# Substitutions in a minibinder against UPF0102 protein F8O02_04665

The target is UPF0102 protein F8O02_04665 from Actinomycetes.

Target sequence: MTTTDTTTSQPPAAASPPPDPTTSRAGGPRVALGPRGEEHAAHWLRDIGYEILDRNWRSGREGEIDIIARDGDCLVFVEVKTRAGTRHGTPFEAIDDRKRRRLRRLIGRWLQQRETAWPGPVRLDAIGVRLLTDGLVIEHRRGV

Starting binder sequence: MKIEDLKNKPATPEEFQKYLKKLAAQKNVKDIDISPETGVVNVFNERKVGGGSITDVYFLYLDKKGIIRLWKLE

Here is the predicted structure of the unmutated complex.
């Protein structure tokens, strides 16, 4: 029982019969905690009416912006923090001053790179995603 | 000078630097951060509200057509 690729956040009971890194339960691709949370955050944003413009935008090797979106006429840069299990606190406890400074520089750089200057307001949001065995919790804070 | 008045204002590079010096001299401007790689400027402006203070953040640059582009981070 094969397939090396099937894993949930909770391992299933041992199953069916063939080997090895298998995965006998070959499933769809495994996705690390961060990208799973980011995908959920993107779905959340679309569900509440944001339009996703870009994801994982990198500026050189110095950093990235997780999600860039529109909330109506407002351009929104979104930092996503994903955790497993039950953890107390808010996602804003994970954005220290150095990270905020880096995000602001990245935002400015993104704005500079547009062929036409963005005509509307600009905002930074944070989304916390806690991944549970049978669900998730999203916390979205606008204007951080 | 109000920083918002710079939005979409034409400027030479020399005039832009002059405006940045004027901003840096204002008491309410706590810091100006200039990216050496891109020339994008973040201006940190403090204002008093409700017994405390808030820091507003503005992004500025001089575009290739010589126009100052400016946003306030909401």
């Amino acid at each position: 029982m094969t397939t090396t690729d099937t894993t949930t956040s909770q391992p299933p009971a041992a199953a069916s019969p063939p080997p090895d890194p298998t995965t006998s339960r070959a499933g769809g691709p495994r996705v690390a905690l961060g990208p799973r949370g980011e995908e959920h955050a993107a779905h959340w944003l679309r569900d509440i009416g944001y339009e996703i413009l870009d994801r994982n935008w990198r500026s050189g090797r110095e950093g990235e912006i997780d999600i860039i979106a529109r909330d109506g006429d407002c351009l929104v840069f979104v930092e996503v923090k994903t955790r497993a299990g039950t953890r107390h606190g808010t996602p804003f406890e994970a954005i220290d001053d150095r990270k905020r400074r880096r995000l602001r520089r990245l935002i400015g750089r993104w704005l500079q790179q547009r062929e036409t200057a963005w005509p509307g307001p600009v905002r930074l949001d944070a989304i916390g995603v806690r991944l549970l065995t049978d669900g998730l919790v999203i916390e979205h804070r606008r204007g951080v | 000078m109000k920083i918002e008045d710079l939005k979409n204002k034409p400027a030479t590079p020399e005039e832009f630097q002059k405006y940045l010096k004027k901003l840096a001299a204002q008491k309410n401007v706590k810091d100006i951060d200039i990216s050496p790689e891109t020339g994008v400027v973040n201006v940190f402006n403090e204002r008093k509200v409700g017994g405390g203070s808030i820091t507003d953040v503005y992004f500025l640059y001089l575009d290739k057509k010589g126009i100052i582009r400016l946003w306030k981070l909401e």

All structures and effects on binding described here are computed predictions, not measurements.

## The binder's face against the target helix

F59, on binder strand 3, rests against target helix residues R104 and I107. True or false: relative to the starting design, F59→D is predicted to favor binding.

Prediction: False; it strongly disfavors binding, and the starting design remains the parent. The mutant cannot be placed reliably on the target, probably because a short, charged side chain cannot replace the ring's nonpolar packing.

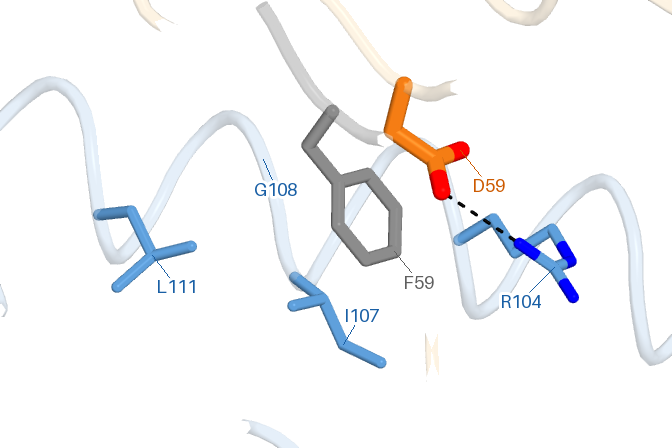
F59→D, with the old side chain in gray, the new one in orange and target R104, I107, G108 and L111 in blue. In every panel, a dashed line is a polar contact in that particular model; some don't hold up in repeat predictions, and the text doesn't count them.

Binder loop residue T38 touches target R109 and makes a backbone hydrogen bond to target Q112. Is T38→L expected to be a gain-of-affinity substitution?

Prediction: No, it sharply reduces affinity. Both interactions persist with leucine, so the contacts do not explain the loss.

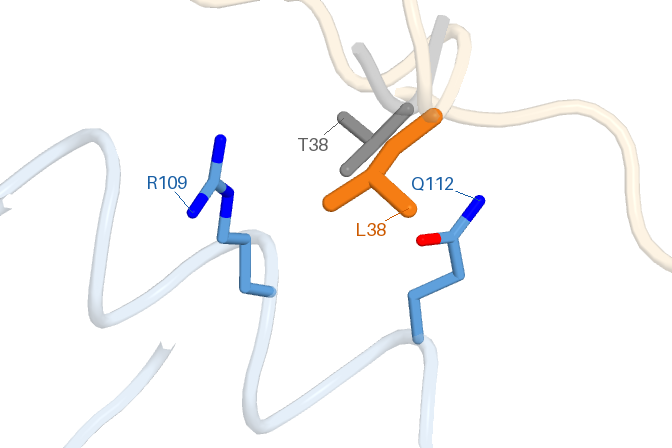
T38→L beside target R109 and Q112.

## The binder's loops and C-terminal tail

K65 sits in a binder loop with no lasting target contact. Is K65→S predicted to improve binding, or is it a liability?

Prediction: Neither; it is neutral, and the parent stays. Serine also makes no stable contact, so the charge here probably matters little.

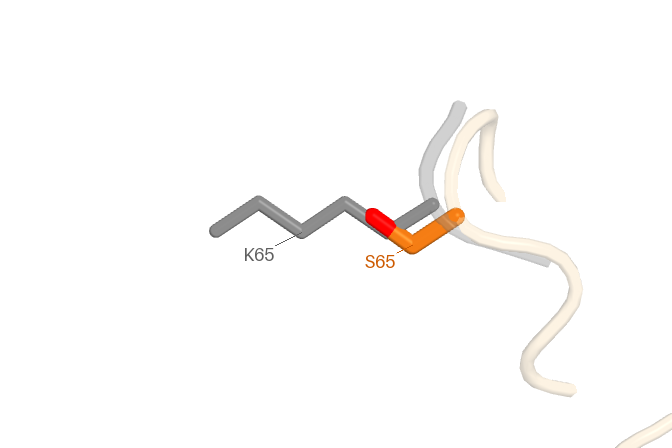
K65→S, with no target residue close enough to show.

The binder's last residue, E74, lies against target P121, V122 and R123, with a backbone-to-backbone hydrogen bond to V122. Does E74→Y sacrifice predicted binding strength?

Prediction: No, strength is preserved. Tyrosine keeps that bond, touches target P121 and R123, and adds a backbone bond to target L124, without displacing the parent.

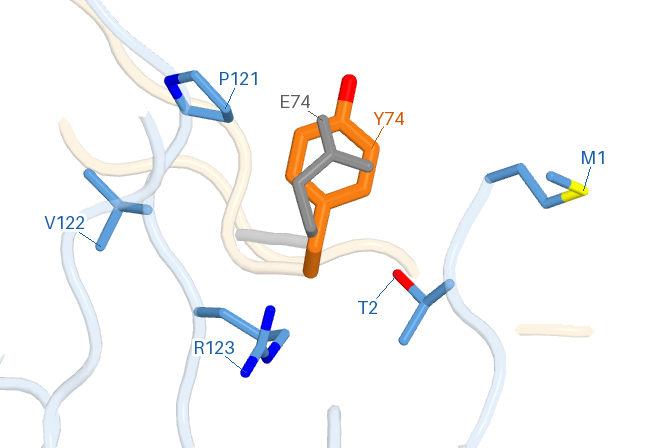
E74→Y near target P121, V122 and R123.

Next door, binder L73 nestles against the target strand at V122, R123 and L124. True or false: L73→F is expected to favor binding.

Prediction: False; it disfavors binding. The ring keeps target L124 but trades the other strand contacts for helix residues R104 and I107. Binder F59 gains target G108, while binder F44 loses target R104, suggesting that the larger side chain disturbs its neighbors.

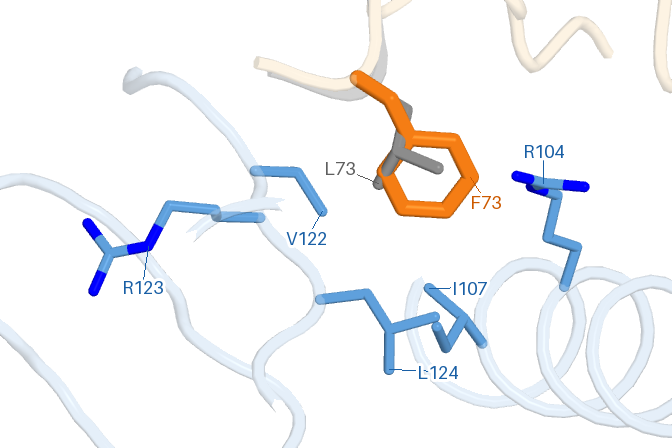
L73→F among target R104, I107, V122, R123 and L124.

Binder loop residue A11 has no regular partner on the target. Does A11→V bring a gain in computed affinity?

Prediction: No, affinity is essentially unchanged. Valine finds no partner either, and binder Y61 loses its packing against target L111 at no evident cost.

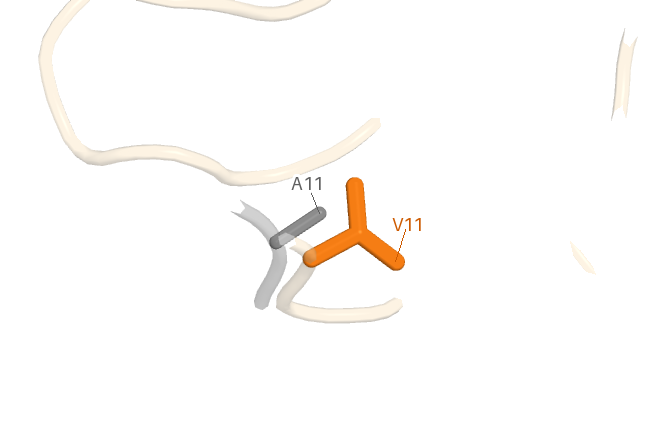
A11→V, with no target residue nearby.

Back at the tail, binder E74 still meets target P121, V122 and R123. Does E74→M improve modelled binding, or is it a liability?

Prediction: Neither; it is neutral. Methionine touches target V122 and R123 and keeps the backbone bond, which may matter more than the side chain. A new salt bridge from binder E37 to target R61 brings no net benefit.

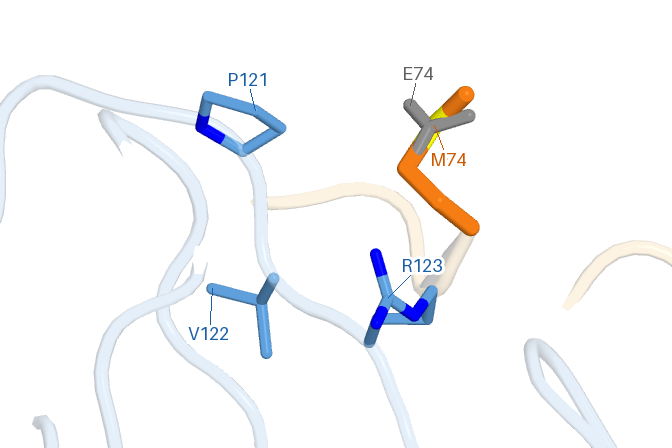
E74→M beside target P121, V122 and R123.

## Binder strands 2 and 3

N45, on binder strand 2, makes no consistent contact with the target. Does N45→V sacrifice predicted binding strength?

Prediction: No, strength improves, and this mutant becomes the parent. Valine makes no consistent contact either. Its branched side chain generally suits β-strands, so it may steady the binder's sheet.

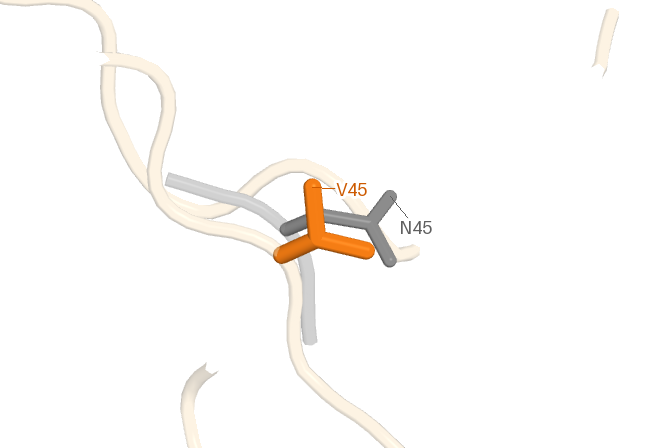
N45→V, with no target residue close enough to draw.

I54, on binder strand 3, only grazes target M1 and T2. True or false: relative to the new parent, I54→L is predicted to favor binding.

Prediction: False; binding is unaffected. Leucine brushes target M1, and binder E74 picks up contact with target P121. Exchanging similar side chains at such a marginal contact probably changes little.

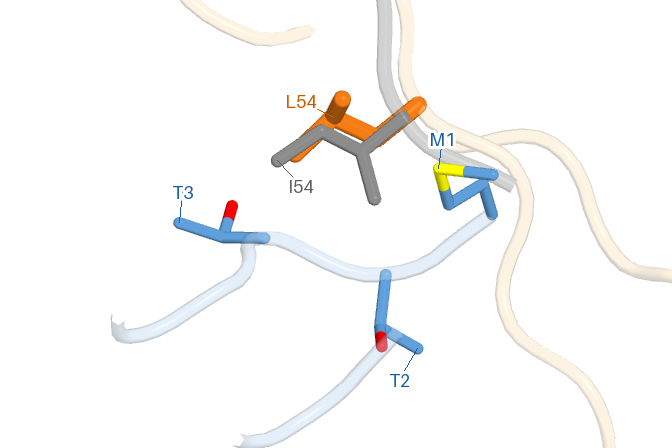
I54→L near target M1, T2 and T3.

Binder D56, on the same strand, has no persistent target contact. Is D56→G expected to be a gain-of-affinity substitution?

Prediction: No, it reduces affinity. No contact change accounts for this, but glycine is flexible and a poor strand former, so it may loosen the strand carrying binder F59.

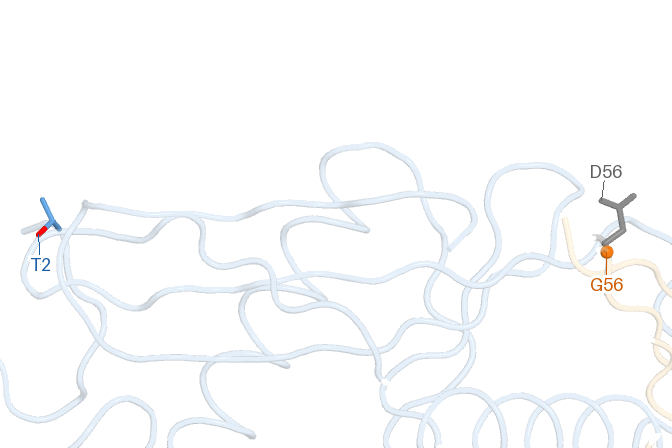
D56→G near target T2.

F44, on binder strand 2, leans on target R104. Is F44→Q predicted to improve binding, or is it a liability?

Prediction: It improves binding and joins N45→V in the parent. Glutamine only skims R104, but binder strand 1 gains contacts: D31 forms a salt bridge with target R101, D33 packs against that arginine, and S35 meets target R105. Removing the ring may let the sheet settle closer to the helix.

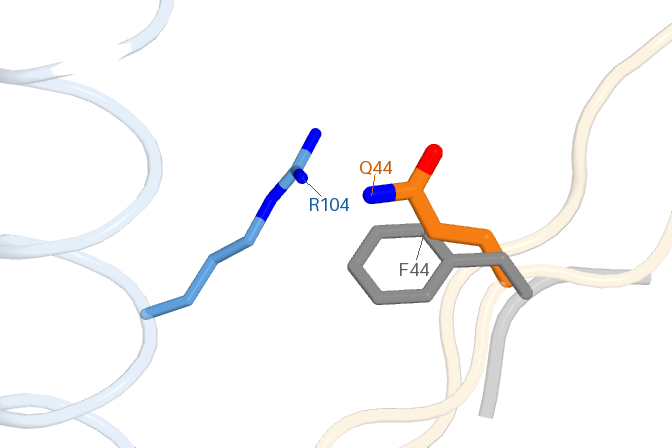
F44→Q beside target R104.

## The tail along the target strand

In this parent, binder E74 again lies along target P121, V122 and R123. Does E74→Q sacrifice computed binding strength?

Prediction: No, strength is preserved. Glutamine retains those contacts and the backbone bond to V122, so the side chain's negative charge appears dispensable.

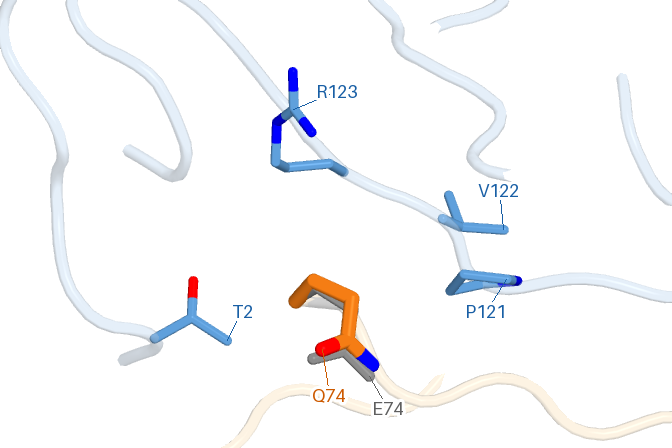
E74→Q near target P121, V122 and R123.

Binder L73 still touches target V122, R123 and L124, now with glutamine at binder position 44. True or false: in this setting, L73→F is expected to favor binding.

Prediction: False; it strongly disfavors binding. The ring reaches target R104 and I107, keeping V122 and R123 but losing L124. Binder F59 leaves target R104 and gains G108 and V122. In both parents, the added ring seems to compete for the patch that F59 occupies.

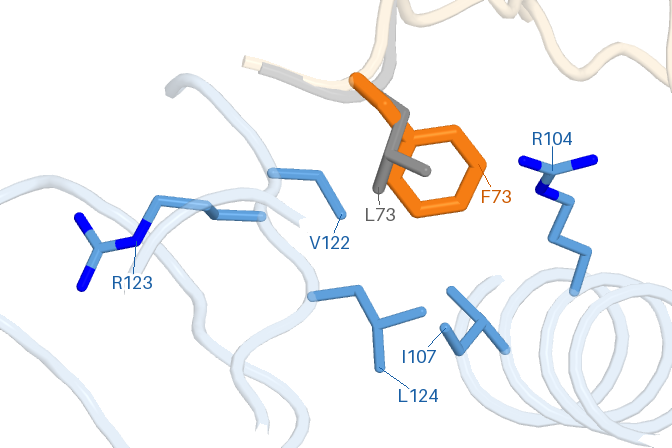
L73→F with target R104, I107, V122, R123 and L124.

## Around the arginines of the target helix

D31, on binder strand 1, forms a salt bridge with target R101. Does D31→P bring a gain in predicted affinity?

Prediction: No, affinity is about the same. Proline makes no lasting contact, and binder D33 also loses a salt bridge to R101. Pairing with this arginine apparently contributes little.

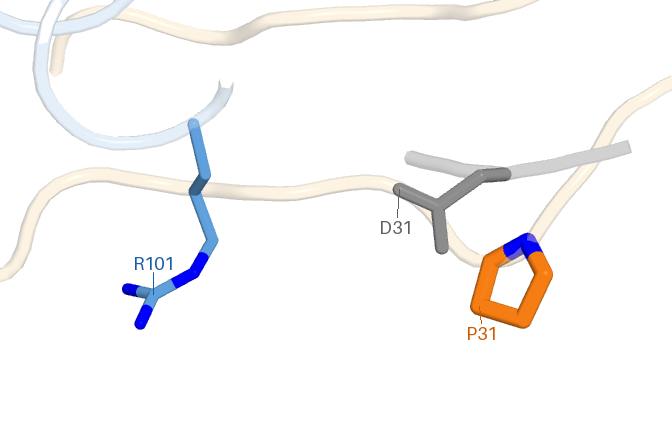
D31→P near target R101.

Binder F59 presses its ring against target R104 and I107. Does F59→Y improve modelled binding, or is it a liability?

Prediction: It is a serious liability. Tyrosine hydrogen-bonds to the backbone of target R104 and extends its packing to G108 and L111. However, binder Y61 loses its hydrogen bond to the target L111 backbone, and binder D33 and S35 lose their packing against target R101 and R105. Making room for the hydroxyl probably shifts the sheet out of position.

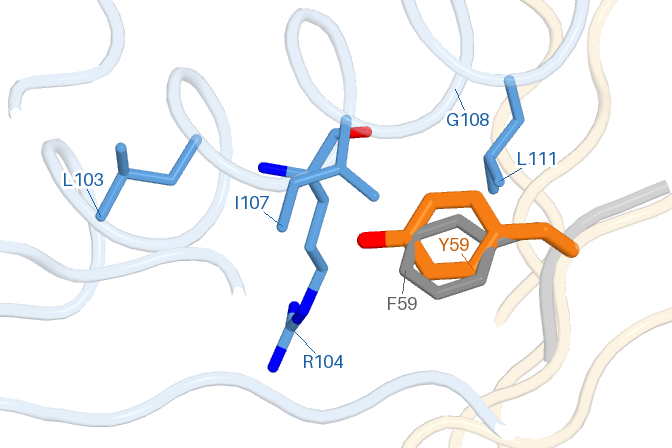
F59→Y against target R104, I107, G108 and L111.

S35, on binder strand 1, touches target R105. Does S35→D sacrifice predicted binding strength?

Prediction: No, strength improves, and the substitution is carried forward. Aspartate keeps the R105 contact and adds a salt bridge to target R109, while binder N42 gains a hydrogen bond to target R104. Binder E37 is no longer near the like-charged target E62, and binder E74 loses target R123. A negative charge between the helix's arginines is the likely benefit.

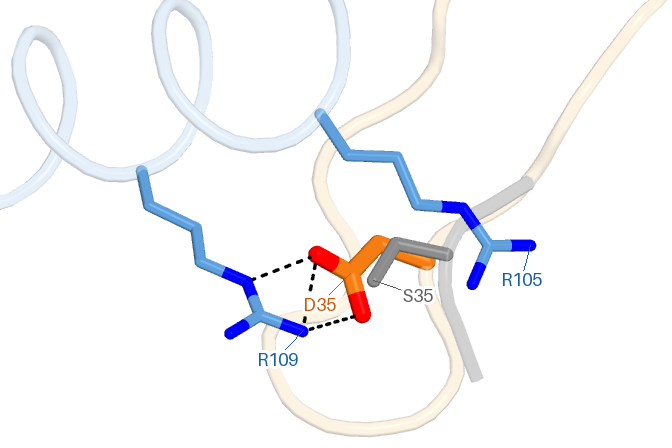
S35→D beside target R105 and R109.

## The margins of the interface

Binder E74 now holds the target only through its backbone bond to V122. True or false: E74→L is predicted to favor binding.

Prediction: False; binding is unaffected. Leucine keeps the bond and adds packing against target P121, V122 and R123, again suggesting that the side chain matters little here.

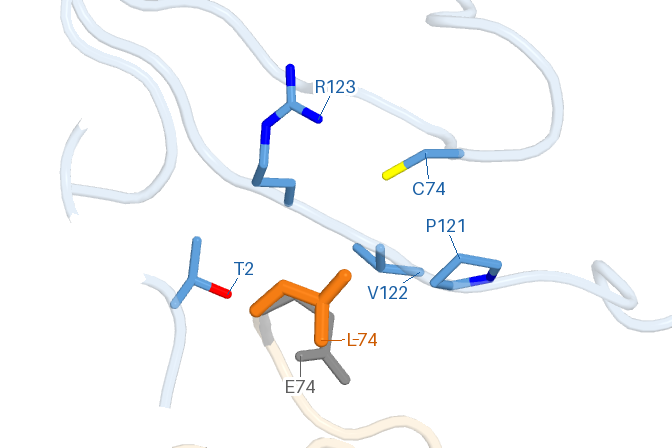
E74→L near target P121, V122 and R123.

Binder Q44 makes only glancing contact with target R104. Is Q44→R expected to be a gain-of-affinity substitution?

Prediction: No, affinity is unchanged, and the parent stays. Arginine puts a positive charge near R104, and binder N42 loses its hydrogen bond there. The flexible side chain may soften the repulsion by remaining solvated.

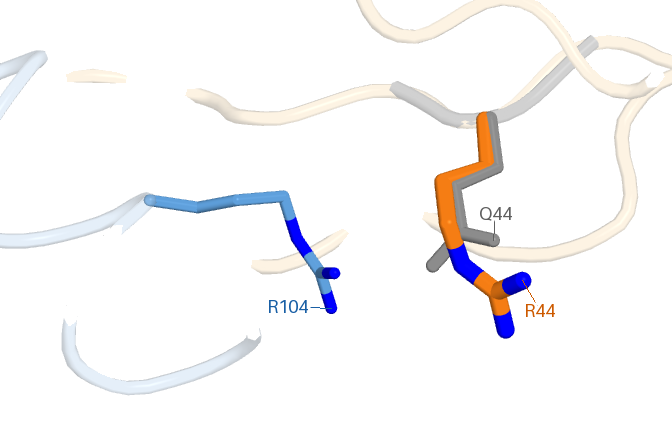
Q44→R beside target R104.

## What this target wants from a binder

The best design carries F44→Q/N45→V/S35→D. It is predicted to bind far better than the start, with a confidently modelled interface.

Final binder sequence: MKIEDLKNKPATPEEFQKYLKKLAAQKNVKDIDIDPETGVVNVQVERKVGGGSITDVYFLYLDKKGIIRLWKLE

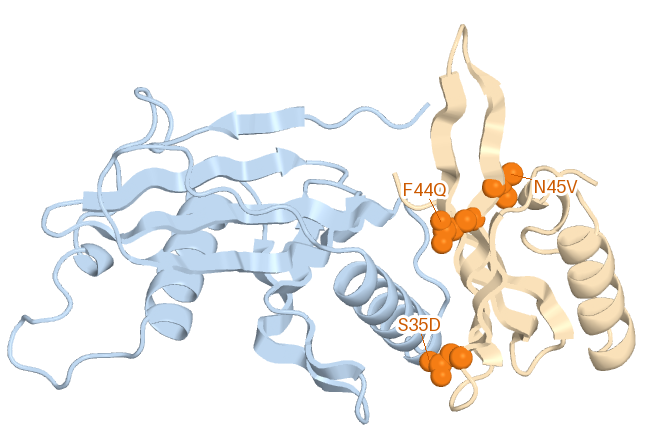
The final complex, with the target in pale blue, the binder in pale orange and the side chains that differ from the start as orange spheres.

The predictions favor a closely fitted nonpolar center on the binder: phenylalanine at 59 against target R104, I107 and L111, and leucine at 73 against target V122 to L124. Binder V40, Y61 and W71 extend this surface, though no mutant tests them.

Beside that center, they favor acidic side chains facing the helix, with binder D35 pairing with target R109 and the untested binder D33 with target R105. Elsewhere in the binder, they prefer glutamine or arginine over phenylalanine at 44, and valine over asparagine at 45. Position 74 keeps its backbone bond to target V122 and tolerates every side chain tried.

The binder substitutions predicted to hurt are aspartate or tyrosine at 59, phenylalanine at 73, leucine in place of threonine at 38, and glycine within the strand at 56.